# Reading a minibinder's interface with archaeal elongation factor 1-beta

The binder covers a patch of strands and loops on archaeal elongation factor 1-beta, with greasy side chains on one side and acidic ones on the other. The structures and binding effects here, however believable, are computed and not measured.

Target: MATVGVIIQVVPGSPDADFDKISEECSKLIKAFAETERVDVKLEPMAFGLKAIKLLFLMEEEKGDLEPLEEQLKKVEGVQNAETIDVRRTIG

Starting minibinder: SMKEEEVPGMSLREIEARRRRIIEENRGRNVVIMFITKKRIYAYLAVKGRLLEALRAKYSEDFAQMLIRNVMEYVRGYPNVEWIIFREKQ

Predicted structure:
């Protein structure tokens, strides 16, 4: 059994976006995809007054390609971009 | 003023070298530099030769257009900002 740690970066389309609502909706999608109850959320400055939402979670490596999850996240209202920026094996 | 140029594909190394050269050549000015490639968008603000803002993100045309609008609003606080945009050829 191999668990991976994943960081997905979500970029809202406006500095005035509702970051809490976006984070909540993205977390729900991630929890369903990764079958986890824990998603850590960090709001970080990006550039030009934009902020990024980093969503950190664990999942089993067998769950495979993250591209479908990224596409779901892009469909969340207010999201302009979603990208997996880190995948690391934890305890294997 | 805004200058846009189509370029062949550039590696990250080439993008960084061109960014550094443009900033050096424009030490007396304020400049926004953007590279819009098939995979990524890079955006920079340099004020009188000092790099103040840098962004790297996955490309989508919707994001590129949003970023241009956001940067336009962001730089309204700086005088005489020159824009230089490189867009990868299709």

Every swap is in the 90-residue binder, and target residues are marked as the target's. Each mutant is made from and compared with the running best, initially the starting design.

## 1. What do E to V at position 53 and L to V at position 55 do?

Prediction: The mutant is expected to be a much weaker binder. On strand 4, V55 keeps leucine's contacts with the target's M46, A47 and F48. V53 also packs there, but cannot make glutamate's hydrogen bond to the target's F48 backbone. Binder N70 loses its bond to that backbone too, so weakened polar anchoring may be responsible.

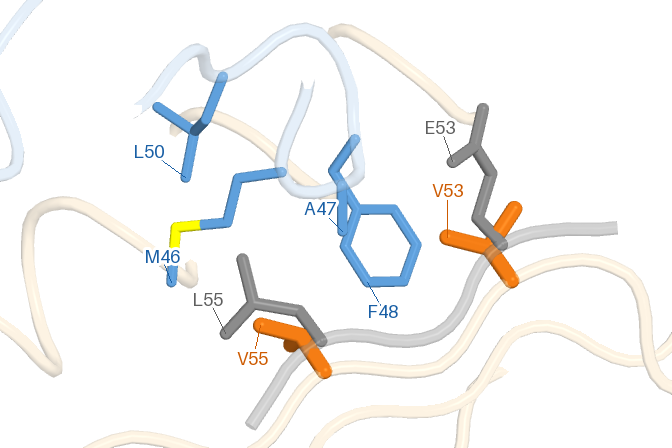
E to V at 53 and L to V at 55 (old side chains gray, new orange), beside the target's M46, A47, F48 and L50 (blue). Dashes in these pictures mark polar contacts in a single prediction; some don't hold up in repeat predictions, and the text doesn't count them.

## 2. How about E to D at position 53 with N to D at position 70?

Prediction: This pair is predicted to be severely damaging, and no reliable binding arrangement emerges. E53 and N70, on helix 2, both hydrogen-bond to the target's F48 backbone. Aspartate may be too short at 53, and at 70 it replaces a hydrogen-bond donor with a negative charge.

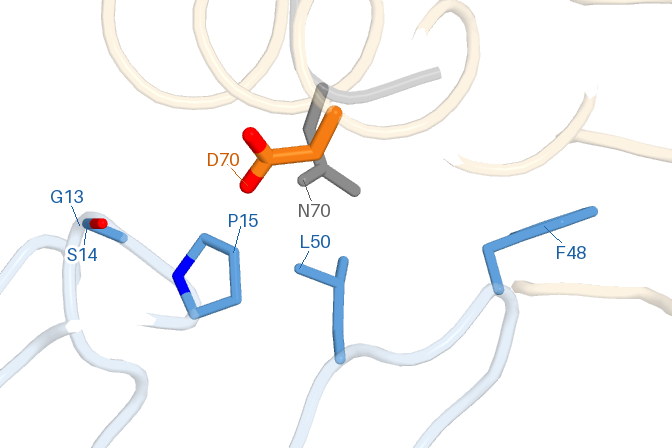
N to D at 70, near the target's P15, F48 and L50.

## 3. What follows from A to L at position 64 and N to Q at position 70?

Prediction: A stronger binder is expected, and it becomes the running best. Q70 preserves the bond to the target's F48 backbone and the contact with its L50, while reaching its P15. The longer amide may fit better, though L64, on the same helix and without lasting target contact, could also contribute.

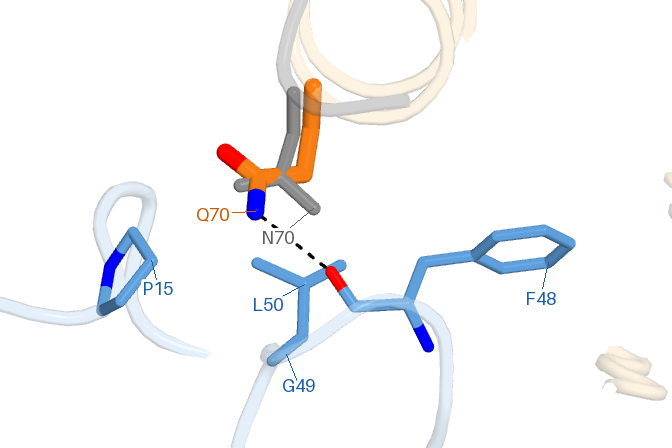
N to Q at 70, with the target's P15, F48, G49 and L50.

## 4. What if E becomes M at position 53 and Q becomes L at position 70?

Prediction: The swaps are predicted to be highly damaging, leaving the binder's placement uncertain. Neither hydrophobic replacement can supply the old hydrogen bonds to the target's F48 backbone, a likely cause.

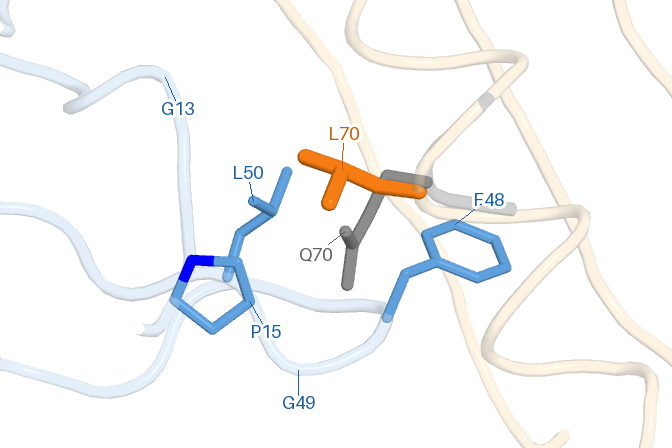
Q to L at 70, overlaid on the earlier design's pose, near the target's P15, F48 and L50.

## 5. How does A to E at position 43 fare?

Prediction: This mutant is expected to be a far weaker binder, with no dependable pose. A43, on strand 3, lies against the target's F48. A larger, charged side chain probably suits that close, nonpolar contact poorly.

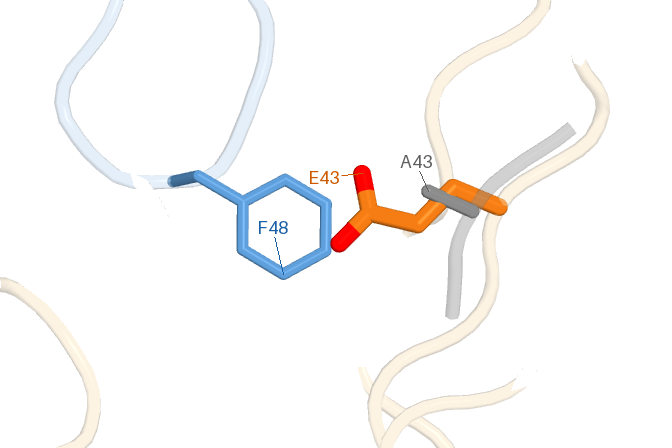
A to E at 43, overlaid on the earlier design's pose, beside the target's F48.

## 6. What about L to F at position 55 and L to T at position 67?

Prediction: Together they are predicted to be damaging. F55 meets the same target residues as leucine, while T67, on helix 2, loses a faint contact with the target's L50. These small differences do not clearly explain the decline.

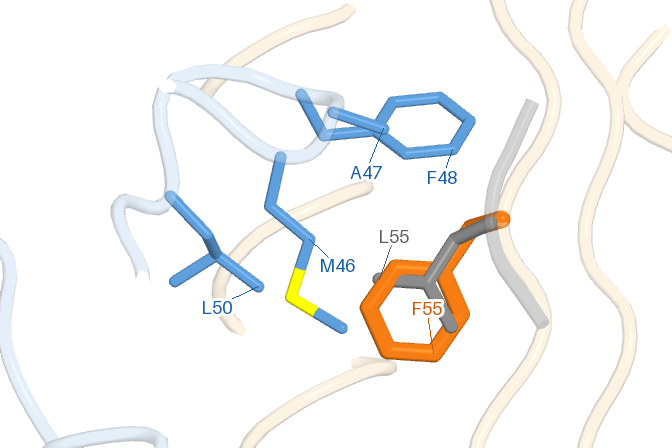
L to F at 55, against the target's M46, A47, F48 and L50.

## 7. What comes of L to Y at position 55 and F to Y at position 63?

Prediction: The pair is predicted to be tolerated, ranking about level with the running best, which stays. Y55 adds contact with the target's L50. On helix 2, Y63 keeps the target's V11 and Q80 but trades its N81 for G13. Binder R40 and K58 lose their salt bridges to the target's E83 and E70, perhaps offsetting the new packing.

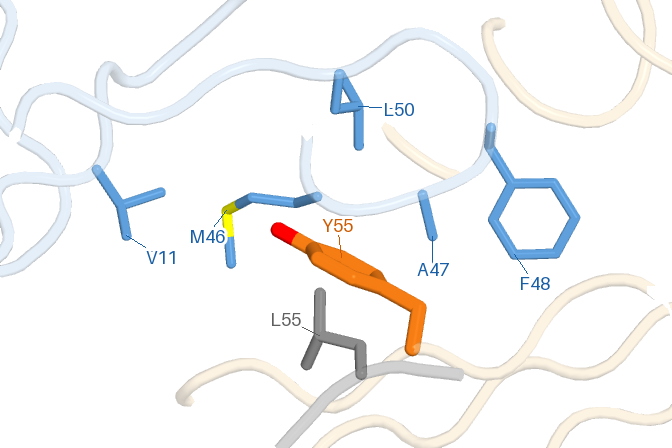
L to Y at 55, near the target's M46, A47, F48 and L50.

## 8. What does M to F at position 66 do?

Prediction: The swap is predicted to be advantageous and joins the running best. Like methionine, this helix 2 phenylalanine rests on the target's G13, L50 and Q80. Its flat, rigid ring may cover them better, even though binder Q70 leaves the target's P15 and binder K58 loses a backbone bond to the target's N81.

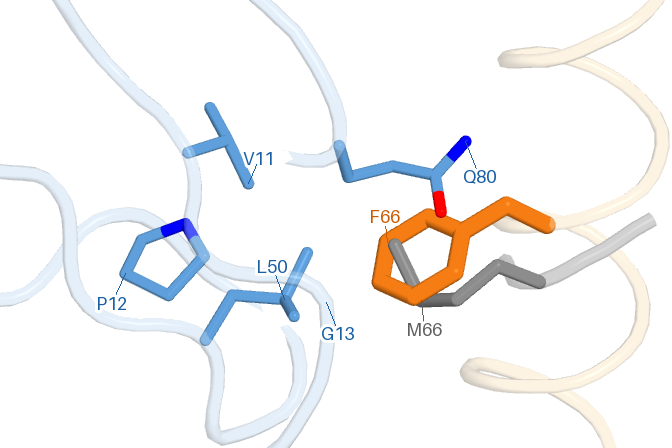
M to F at 66, by the target's G13, L50 and Q80.

## 9. How do A to L at position 43 and F to A at position 66 fare?

Prediction: A much weaker binder is expected. L43 still touches the target's F48, but A66 no longer reaches its G13, L50 or Q80. The vacated patch is a plausible cause, though extra bulk at 43 may also hurt.

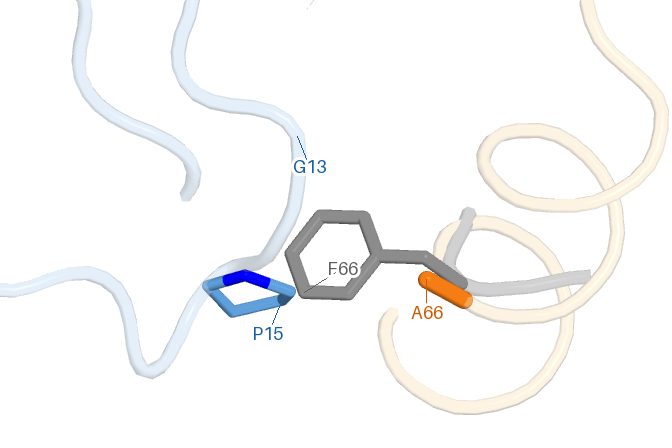
F to A at 66, with the old binder overlaid on the new pose, near the target's G13 and P15.

## 10. What happens with L to F at position 45 and A to L at position 54?

Prediction: These swaps are predicted to be very damaging, and the complex cannot be modelled confidently. L45, on strand 3, contacts the target's F48, while A54, on strand 4, grazes its M46 and A47. Enlarging both may crowd the interface or the binder's own fold.

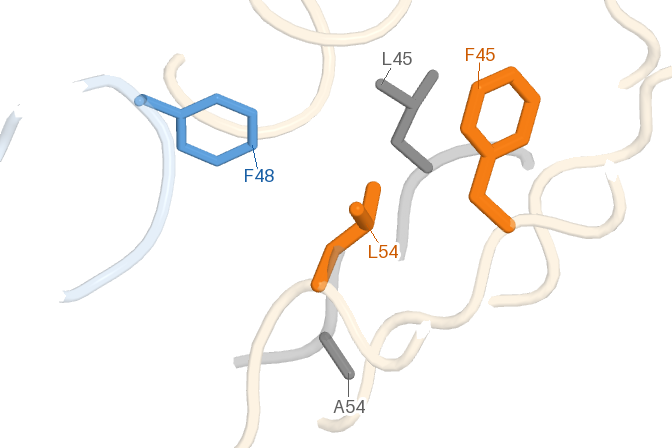
L to F at 45 and A to L at 54, near the target's F48.

## 11. And M to I at position 34 with A to M at position 57?

Prediction: The mutant is expected to be a weaker binder. Position 34, on strand 2, makes no lasting target contact either way. On strand 4, A57 only brushes the target's E83, whereas M57 reaches its M46 and N81. Binder F63 meanwhile loses the target's V11, so the new packing may disturb a neighbour.

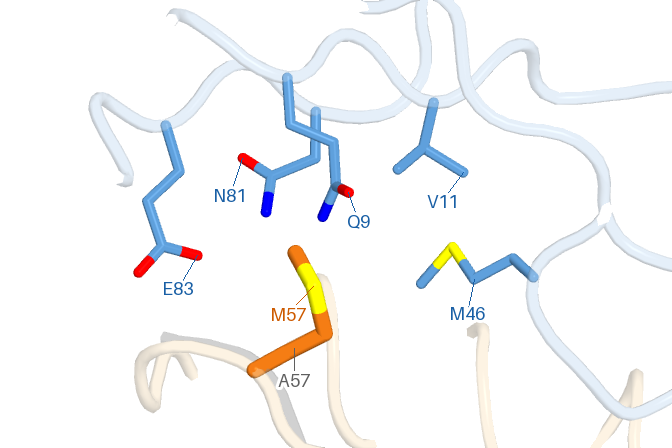
A to M at 57, among the target's V11, M46, N81 and E83.

## 12. What about L to Y at position 55 and F to T at position 63?

Prediction: The combination is predicted to be strongly damaging. Y55 retains leucine's contacts, but T63 loses the target's V11 and hardly reaches its Q80 and N81. Binder K58's salt bridge also goes. Since Y55 was tolerated alongside Y63, the missing ring at 63 is the likelier cause.

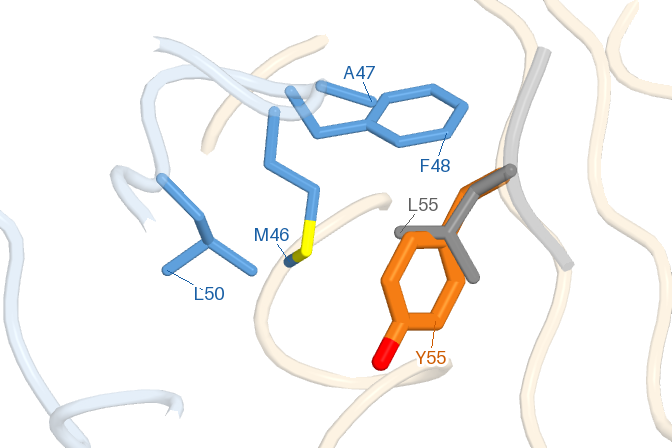
L to Y at 55, beside the target's M46, A47, F48 and L50.

## 13. What if E becomes Y at position 53 and F becomes A at position 66?

Prediction: Expect a far weaker binder, without a trustworthy pose. The swaps remove both the glutamate that bonds to the target's F48 backbone and the ring covering its G13, L50 and Q80. Either loss could matter.

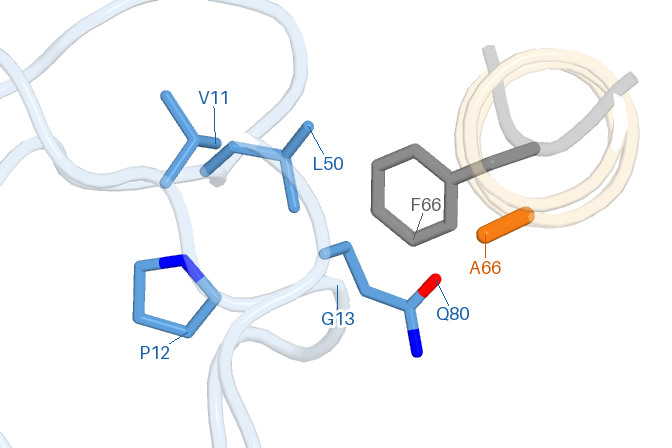
F to A at 66, near the target's G13, L50 and Q80.

## 14. What do W to F at position 83 and F to L at position 86 do?

Prediction: They are predicted to be advantageous, and both enter the running best. Neither of these strand 5 positions holds a steady target contact before or after. Contacts cannot explain the gain, though the smaller side chains might suit the binder's fold.

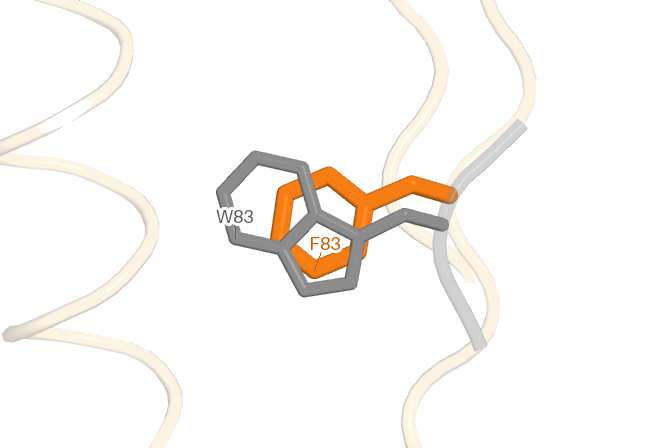
W to F at 83, with no target residue near enough to draw.

## 15. How about K to L at position 58 and L to A at position 67?

Prediction: This mutant is expected to be a much weaker binder. On strand 4, L58 keeps the backbone bond and packing with the target's E83, but has no charge to pair with the target's E70. A67 gives up a slight touch on the target's L50. Both losses may contribute.

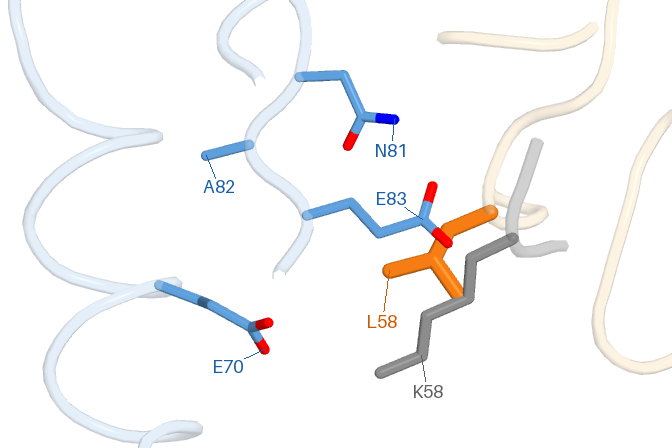
K to L at 58, by the target's E70, N81 and E83.

## 16. What follows from E to M at position 53 and A to G at position 57?

Prediction: The pair is predicted to be damaging. M53 lies against the target's A47 and F48 but lacks the hydrogen bond, which packing apparently cannot replace. G57 still skims the target's E83, though glycine may loosen the strand.

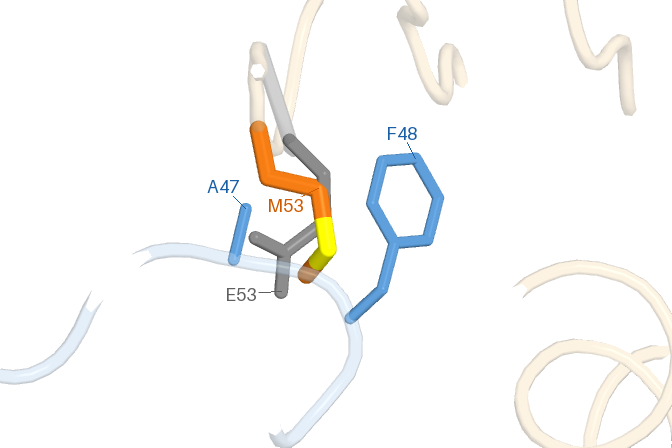
E to M at 53, beside the target's A47 and F48.

## 17. What does F to Y at position 66 do?

Prediction: A far weaker binder is expected. Tyrosine meets the target's G13, L50 and Q80 just as phenylalanine does, so the contacts give no explanation. Its added hydroxyl may be cramped or buried without a partner.

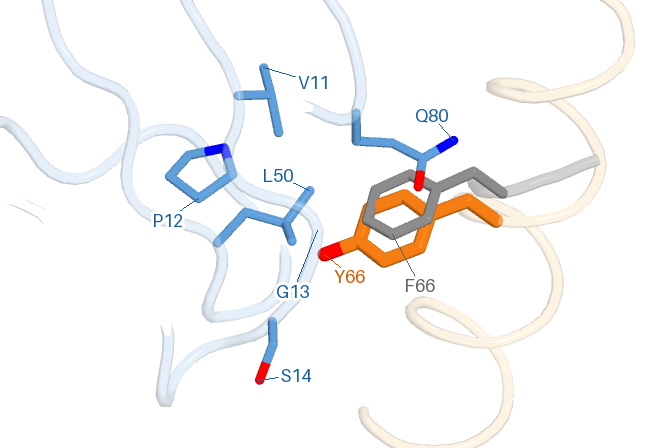
F to Y at 66, near the target's G13, L50 and Q80.

## What this target wants

The overall best is mutant 14, which is confidently modelled and expected to be a much stronger binder than the start. It carries A to L at 64, M to F at 66, N to Q at 70, W to F at 83 and F to L at 86.

Final design: SMKEEEVPGMSLREIEARRRRIIEENRGRNVVIMFITKKRIYAYLAVKGRLLEALRAKYSEDFLQFLIRQVMEYVRGYPNVEFIILREKQ

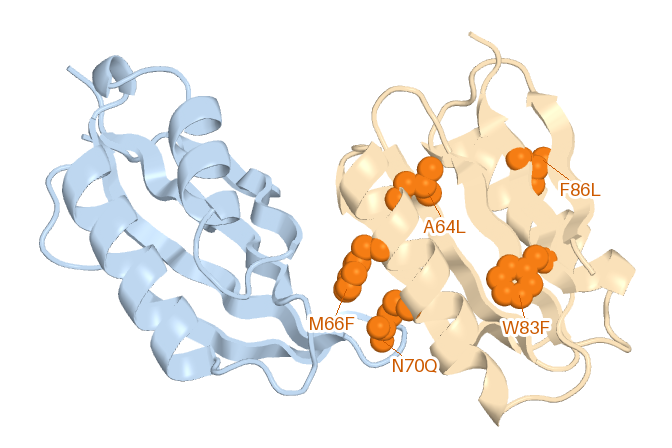
The final complex, with the target pale blue, the binder pale orange and changed side chains as orange spheres.

The predictions favor surrounding the target's F48 with nonpolar surfaces, from binder A43, L45, L55, V71 and Y74, while binder E53 and Q70 hydrogen-bond to its backbone. They favor an aromatic ring at 63, over the target's V11, Q80 and N81, and phenylalanine at 66, over its G13, L50 and Q80. At the acidic edge, they favor keeping binder R40 and K58 positive, opposite the target's E83 and E70 respectively.

The clearest things to avoid are glutamate at 43 and tyrosine at 66, each predicted to be damaging alone. Paired swaps give less certain warnings against replacing E53, shrinking 63, 66 or 67, removing the amide at 70 or the charge at 58, and enlarging 45, 54 or 57.